# Antibody Fv design against Sphingobacterium ferredoxin

Target, ferredoxin from Sphingobacterium (possibly a single domain): MILNANKLVAMKVRQVLIFKSSVKTKDKKNFLMQLVKTHLPQVQDATVDLDDEDAIFRFETEECCVDYLTNFLRSYGIQVDFLDRFVVA

Starting Fv, with each chain numbered sequentially: VH: QVQLQQPGAELVKPGTSMKLSCKASGYTSTTYYSHWVKQRPGQGLEWIGMIYSGNGDAKYNENFKSKATLTVDKSSSTAYMQFSSLTSEDSAVYYCVREDFRRSGGPNYTRYWGQGTTLTVSS VL: DIVLTQSPASLAVSLGQRATISCRASESLEIEGEEYLHWYQQKPGQPPKLLIFRASNRASGIPVRFSGSGSRTDFTLTINPVEADDVATYYCHQYYSMNPTFGSGTKLEIK

Backbone model:
Amino acid sequence: MILNANKLVAMKVRQVLIFKSSVKTKDKKNFLMQLVKTHLPQVQDATVDLDDEDAIFRFETEECCVDYLTNFLRSYGIQVDFLDRFVVA
Amino acid sequence: QVQLQQPGAELVKPGTSMKLSCKASGYTSTTYYSHWVKQRPGQGLEWIGMIYSGNGDAKYNENFKSKATLTVDKSSSTAYMQFSSLTSEDSAVYYCVREDFRRSGGPNYTRYWGQGTTLTVSS
Amino acid sequence: DIVLTQSPASLAVSLGQRATISCRASESLEIEGEEYLHWYQQKPGQPPKLLIFRASNRASGIPVRFSGSGSRTDFTLTINPVEADDVATYYCHQYYSMNPTFGSGTKLEIK
């Protein structure tokens, strides 16, 4: 049983990404959600937990360079720190 | 010190449904993954599923999708697994596991395991 | 699903000798230089206890005689020297994906 390189290249790899965030308010949460959905195709299940002291930001996407996203959000005044990722499929 | 509290044993009749609980104490984070693992006597470990406390999103092992439903109560730091309809094949030890992804990349990596609930399904 | 193939299924080792347990994954477990393969020890009547995380890192409180190595698809747990307290079943576990899986286990005995 083999998942070969051709199969991996032909399939889009989805990942869950988890960040600590600087988001403290509902308005900034909504802004972050809009930014992510607008700039990353195929975003699903995006959440920011405002009850958590780290304002955990989690979403599912197909392709995402963590460093690029981090810098992109910083340019909009949103600080995020990468915590973890998992392959969905 | 983090502890996951599970009932030690449950005896139930086939065809019933029930809910297993797993309450964390000494754990202050409100956003985490909670996992459930099955182990039949003398057998290996089977992952059942996981649930994200931040939004209630659950993922299941395909073999357990029709059997188990995972929920979490953030305010009480308690995870639940509900069985749909019990059979003798469900007799096993069920472990809950708490994952704090803040420790995933660091030297303090750990996963907290409950002591397990021994479920016996017997007529 | 990512299949983890452990070998051997059981292993008898003399006290003071080396035990070597293999785990092969059906696909690479590597993300950006990290290997998402873990090792657990389980004694009868107890939950699994984490030994090694991300292929080669000892969990807190684990003696240095436990070590892990490997990358991508091929991983090894080494116990050297084996002591009487090491009688247990050992599982590899991947949490590379959101469908975590376990190996079938390796029972270690003292001969």

All structures and binding effects described here were predicted, and none was measured.

## Trial 1: heavy Y33F, heavy R102K, light Y95V

Heavy Tyr33 (CDR-H1) lay against target Ile18 and Phe86 and hydrogen-bonded to Arg58. Heavy Arg102 (CDR-H3) formed salt bridges with target Asp52 and Asp54 and touched Ile56, while light Tyr95 (CDR-L3) met target Phe86. Predicted binding under Y33F, R102K and Y95V was severely impaired, so the starting design remained the running best. The variant could not be placed reliably on the target. Losing the Tyr33 hydroxyl or the Arg102 guanidinium may have mattered, but the swaps could not be separated.

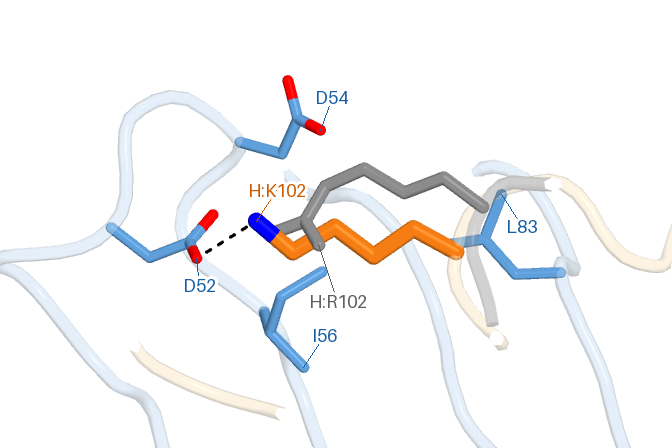
Heavy R102K near target Asp52, Asp54, Ile56 and Leu83, with the old side chain gray, the new one orange and target residues blue. Here and below, any dashes link polar atoms that lie close in one sampled model; the text counts only contacts that most of the models share.

## Trial 2: light Y95S

Y95S replaced the light CDR-L3 tyrosine that rested on target Phe86. The result was a better predicted binder and a new running best. Light Ser95 only grazed target Arg85 and Phe86, and a hydrogen bond from heavy Thr31 to target Asp49 gave way to simple contact. The contacts did not explain the gain, though the large ring may have crowded the loop.

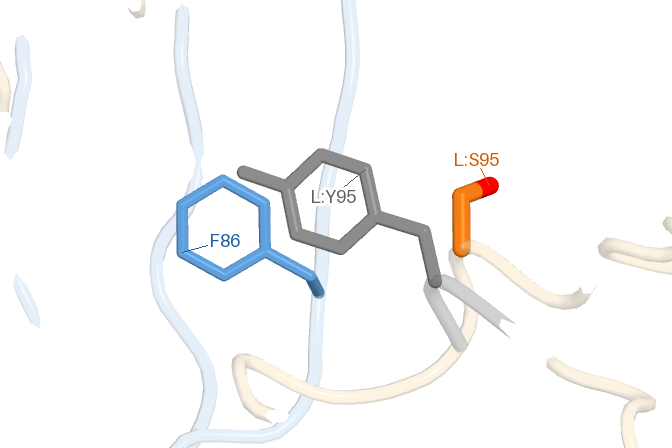
Light Y95S beside target Phe86.

## Trial 3: light M98I

Light Met98 (CDR-L3) touched target Val16, Phe86 and Val88, and made a backbone-to-backbone hydrogen bond with Val87. Modelled binding after M98I remained comparable, and the swap was not kept. Isoleucine lost Val16 but retained the rest, which suggested that a shorter aliphatic chain served about as well.

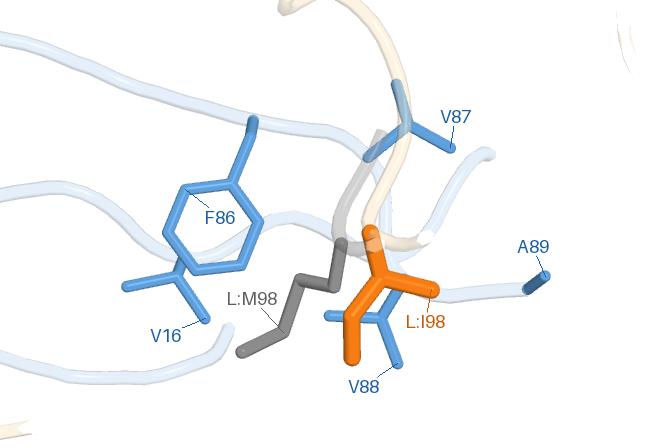
Light M98I with target Val16, Phe86, Val87, Val88 and Ala89.

## Trial 4: light Y96L

Light Tyr96 (CDR-L3) leaned on target Val87 and paired with its backbone. Predicted binding under Y96L was improved, making this the running best. Leucine preserved both interactions. Elsewhere, heavy Lys74 gained a salt bridge to target Asp51, and light Glu32 reached target Cys65 and the Val66 backbone. A compact aliphatic chain probably suited the valine and may have let neighbouring loops settle.

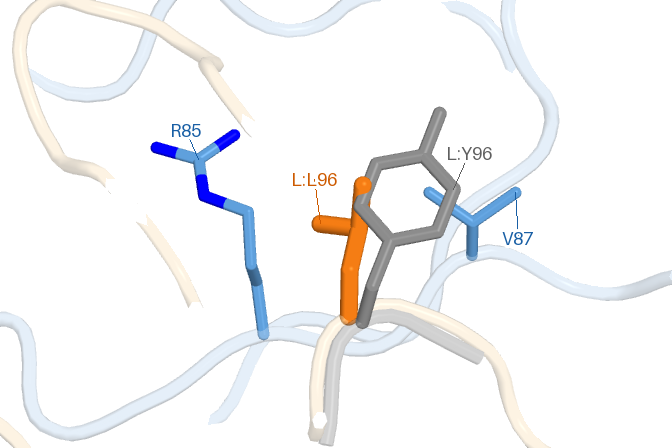
Light Y96L next to target Arg85 and Val87.

## Trial 5: heavy F101Y

Heavy Phe101 (CDR-H3) sat among target Ile18, Ile56, Leu83 and Asp84. F101Y gave a worse predicted binder and was set aside. Tyrosine lost Ile56, heavy Ser104 let go of target Asp84, and the heavy Lys74 bridge to target Asp51 disappeared, although heavy Lys59 gained one to target Glu60. The hydroxyl may have unsettled its surroundings in this background, but no single cause stood out.

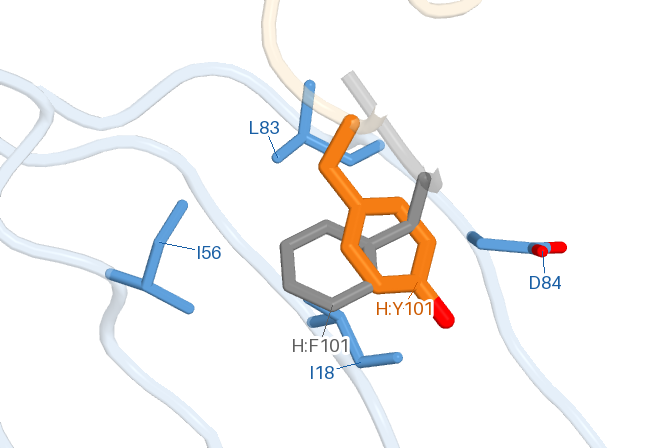
Heavy F101Y among target Ile18, Ile56, Leu83 and Asp84.

## Trial 6: heavy D57E, light S95D

Heavy Asp57 (CDR-H2) held a salt bridge with target Arg58, and light Ser95 skimmed target Arg85 and Phe86. Computed binding after D57E and S95D deteriorated, so neither was kept. Heavy Glu57 hardly reached Arg58 despite carrying the same charge, and light Asp95 added no firm contact. The longer acid plausibly spoiled the salt bridge geometry, though either swap could have been responsible.

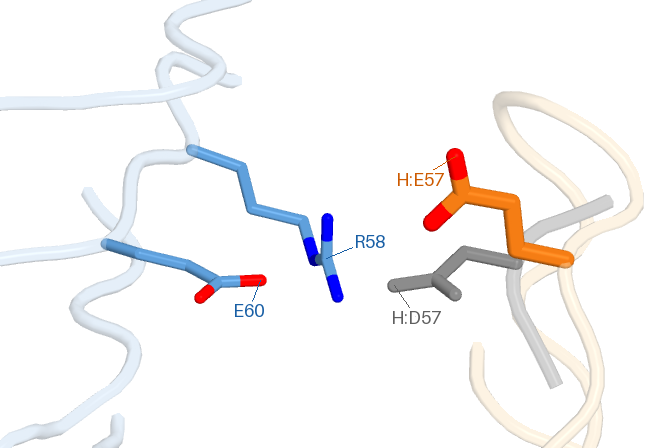
Heavy D57E near target Arg58 and Glu60.

## Trial 7: heavy Y52Q

Heavy Tyr52 (CDR-H2) lay against target Arg58. Under Y52Q, predicted binding was severely impaired, and the running best stood. No dependable model of the complex emerged. An aromatic ring offers arginine a flat face for stacking and cation-pi attraction, which a flexible glutamine probably could not replace.

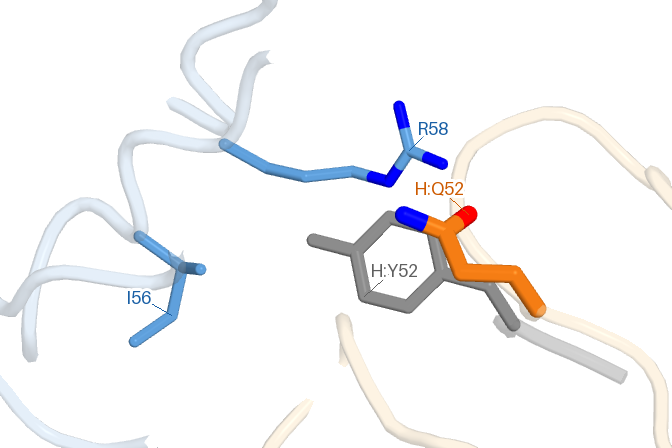
Heavy Y52Q with target Ile56 and Arg58.

## Trial 8: heavy T31F, heavy F101L, light Y36W

Heavy Thr31 (CDR-H1) touched target Asp49 and hydrogen-bonded to Asp52, while heavy Phe101 covered the patch around target Ile18. Light Tyr36 (CDR-L1) lay along target Arg85 and hydrogen-bonded to it. T31F, F101L and Y36W together made a far worse predicted binder and were dropped. Its placement on the target was uncertain. Removing hydroxyls beside charged residues, adding bulk or shrinking the hydrophobic anchor could each have contributed.

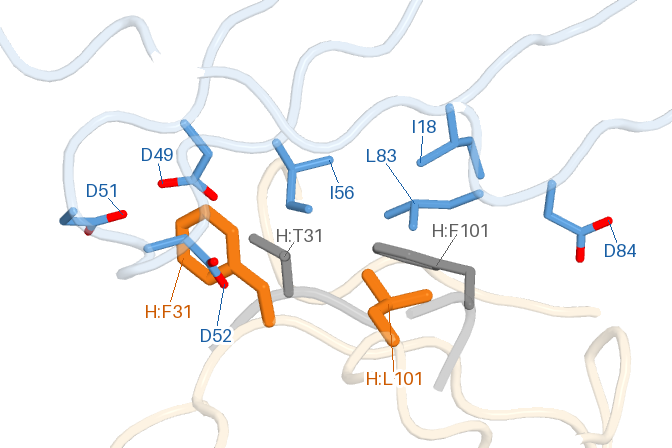
Heavy F101L and T31F, laid onto the earlier design's pose, with target Ile18, Asp49, Asp51, Asp52, Ile56, Leu83 and Asp84.

## Trial 9: heavy G54V, heavy N108S

Heavy Gly54 (CDR-H2) just brushed target Asp49, and heavy Asn108 (CDR-H3) had no lasting target contact. Modelled binding after G54V and N108S improved, and both entered the running best. Heavy Val54 settled against target Thr47 and Asp49, and heavy Thr30 and Thr31 gained hydrogen bonds to Asp49. Heavy Ser108 stayed clear of the target. Valine may have filled a gap over the strand, but its effect was not isolated.

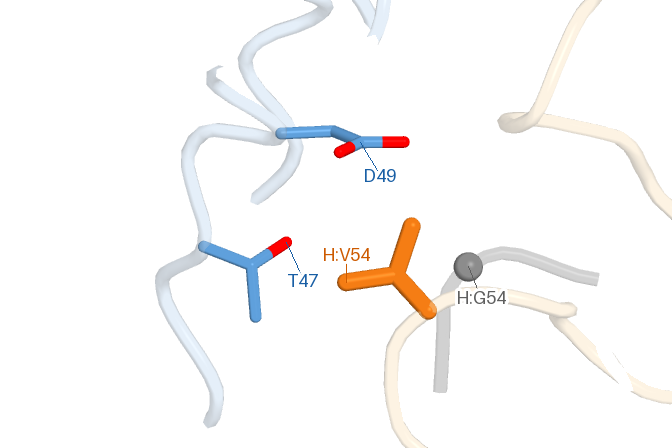
Heavy G54V beside target Thr47 and Asp49.

## Trial 10: light S97K

Light Ser97 (CDR-L3) made only glancing contact with target Phe86 and Val87. Predicted binding under S97K was improved, and the swap was carried forward. Lysine rested against Val87 without forming a salt bridge, so the likely benefit came from its long hydrocarbon stem covering the valine.

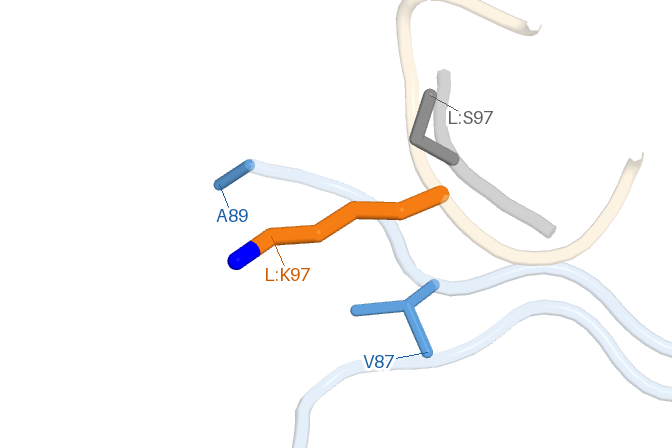
Light S97K near target Val87 and Ala89.

## Trial 11: heavy F101Y

F101Y was tried on the updated running best, where heavy Phe101 touched target Ile18, Ile56 and Leu83. It brought no real change in predicted binding and was not adopted. Tyrosine kept the same partners. Set beside trial 5, this suggested that the cost of the hydroxyl depended on the surrounding design.

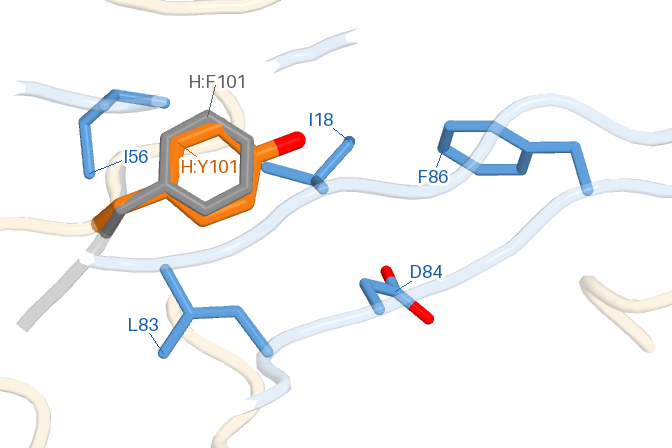
Heavy F101Y with target Ile18, Ile56, Leu83, Asp84 and Phe86.

## Trial 12: heavy Y109S

Heavy Tyr109 (CDR-H3) lay at the fringe of target Asp84. Computed binding after Y109S deteriorated, so tyrosine stayed. Serine was just as peripheral, but heavy Arg111 lost its salt bridge with Asp84. The ring may have braced CDR-H3 and thereby positioned the arginine.

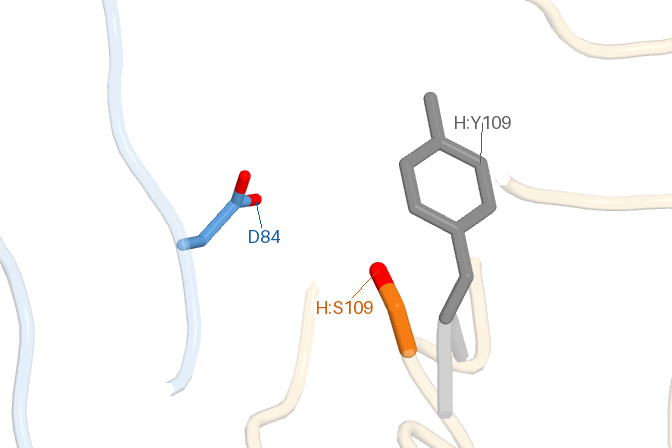
Heavy Y109S near target Asp84.

## Trial 13: heavy S108N, light M98Y

Heavy Ser108 had no stable target partner, while light Met98 touched target Phe86 and paired with the Val87 backbone. Predicted binding under S108N and M98Y was impaired, and both were discarded. Light Tyr98 kept the backbone bond but traded Phe86 for Val88. Light Lys97 lost target Val87, and the heavy Arg111 bridge to target Asp84 broke. The ring may have fitted poorly, though restoring heavy Asn108, still away from the target, could also have affected CDR-H3.

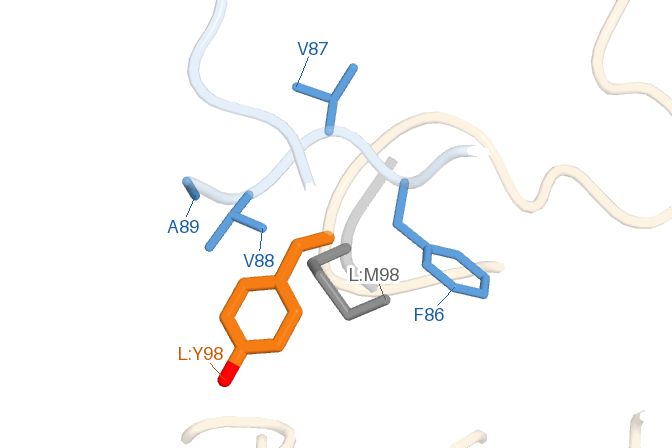
Light M98Y with target Phe86, Val87, Val88 and Ala89.

## Trial 14: heavy F101Y, light M98I, light P100T

Heavy Phe101 met target Ile18, Ile56 and Leu83, light Met98 met target Phe86 and Val87, and light Pro100 (CDR-L3) made no consistent contact. F101Y, M98I and P100T left predicted binding essentially unchanged, and the running best stood. Heavy Tyr101 exchanged Ile56 for Asp84, light Ile98 added Val88, and light Thr100 stayed off the target. The heavy Arg111 bridge vanished here too, so its loss did not always carry a net penalty.

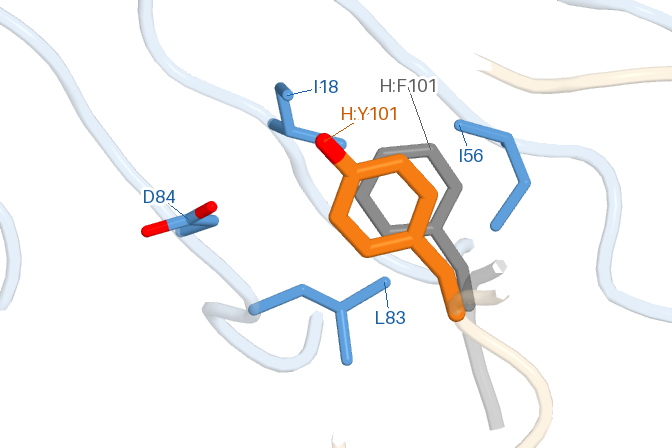
Heavy F101Y beside target Ile18, Ile56, Leu83 and Asp84.

## Trial 15: heavy P107Q, light E34I, light M98I

Neither heavy Pro107 (CDR-H3) nor light Glu34 (CDR-L1) engaged the target steadily, while light Met98 held target Phe86 and the Val87 backbone. Modelled binding after P107Q, E34I and M98I improved, and all three joined the running best. Light Ile34 reached target Phe82, light Ile98 retained methionine's contacts, and heavy Glu99 came against target Phe86. Heavy Gln107 found no partner. Since M98I had been neutral earlier, the new hydrophobic contact with Phe82 was a plausible cause, though an unproven one.

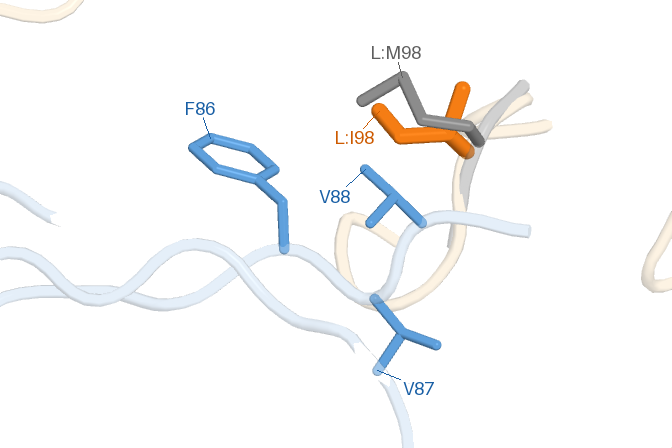
Light M98I with target Phe86, Val87 and Val88.

## Trial 16: heavy Y33F, light I31F

Heavy Tyr33 still touched target Ile18 and Phe86 and hydrogen-bonded to Arg58, and light Ile31 (CDR-L1) lay against target Met11 and Arg85. Predicted binding under Y33F and I31F was severely impaired, and neither was kept. Heavy Phe33 retained the hydrophobic contacts but lost the Arg58 bond, while light Phe31 traded Met11 for Val87. Heavy His35 also lost target Phe86. Both variants carrying Y33F fared badly, which hinted that the hydroxyl mattered, although it was never removed alone.

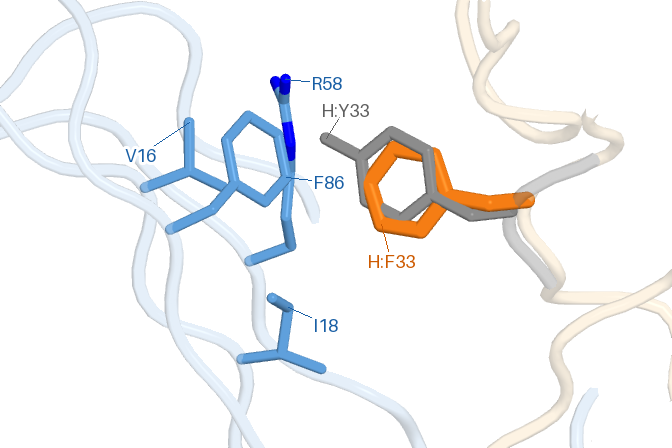
Heavy Y33F among target Val16, Ile18, Arg58 and Phe86.

## Final design

The best design overall came from trial 15 and carried heavy G54V, P107Q and N108S with light E34I, Y95S, Y96L, S97K and M98I. Its interface was confidently modelled, and its predicted binding was far better than that of the starting design.

Final sequence: VH: QVQLQQPGAELVKPGTSMKLSCKASGYTSTTYYSHWVKQRPGQGLEWIGMIYSVNGDAKYNENFKSKATLTVDKSSSTAYMQFSSLTSEDSAVYYCVREDFRRSGGQSYTRYWGQGTTLTVSS VL: DIVLTQSPASLAVSLGQRATISCRASESLEIEGIEYLHWYQQKPGQPPKLLIFRASNRASGIPVRFSGSGSRTDFTLTINPVEADDVATYYCHQSLKINPTFGSGTKLEIK

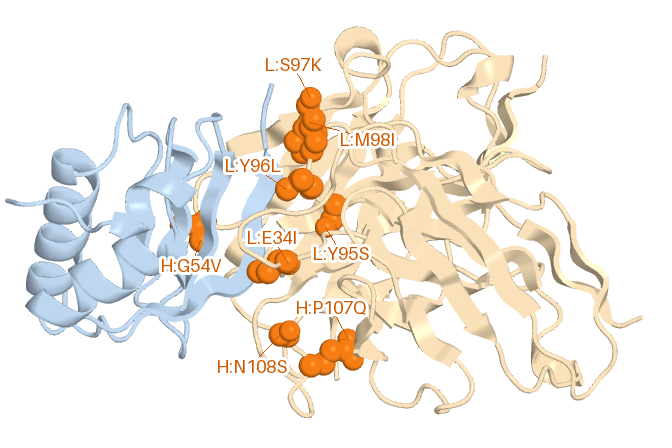
The whole final complex, with the target pale blue, the binder pale orange and side chains that differ from the start as orange spheres.

## What this target wants from a binder

The predictions favored aromatic cover for the target's hydrophobic strand residues, with heavy Phe101 over Ile18, Ile56 and Leu83 and heavy Tyr33 over Ile18 and Phe86. Target Arg58 was best served by the ring of heavy Tyr52, probably along with the hydroxyl of heavy Tyr33 and the short acid of heavy Asp57.

Along target Phe86 and Val87, the models preferred backbone pairing through light 96 and 98, a small serine at light 95, and aliphatic surface from light Leu96, Lys97 and either methionine or isoleucine at light 98. Branched hydrophobes at heavy 54 and light 34 accompanied predicted gains near target Thr47 and Phe82.

The surrounding charges had complementary partners in the final model. Heavy Thr30, Thr31 and Lys74 met target Asp49, heavy Arg102 met target Glu53, heavy Arg111 and light Arg54 met target Asp84, and light Glu32 and Tyr36 met target Arg85.

The predictions argued most clearly against giving up the rings of heavy Tyr52 and Tyr109, and tyrosine at heavy 101 offered no gain. On weaker evidence from combined swaps, they also disfavored removing the heavy Tyr33 hydroxyl, lengthening heavy Asp57, and adding bulkier aromatics at heavy 31 or light 31, 36 and 98.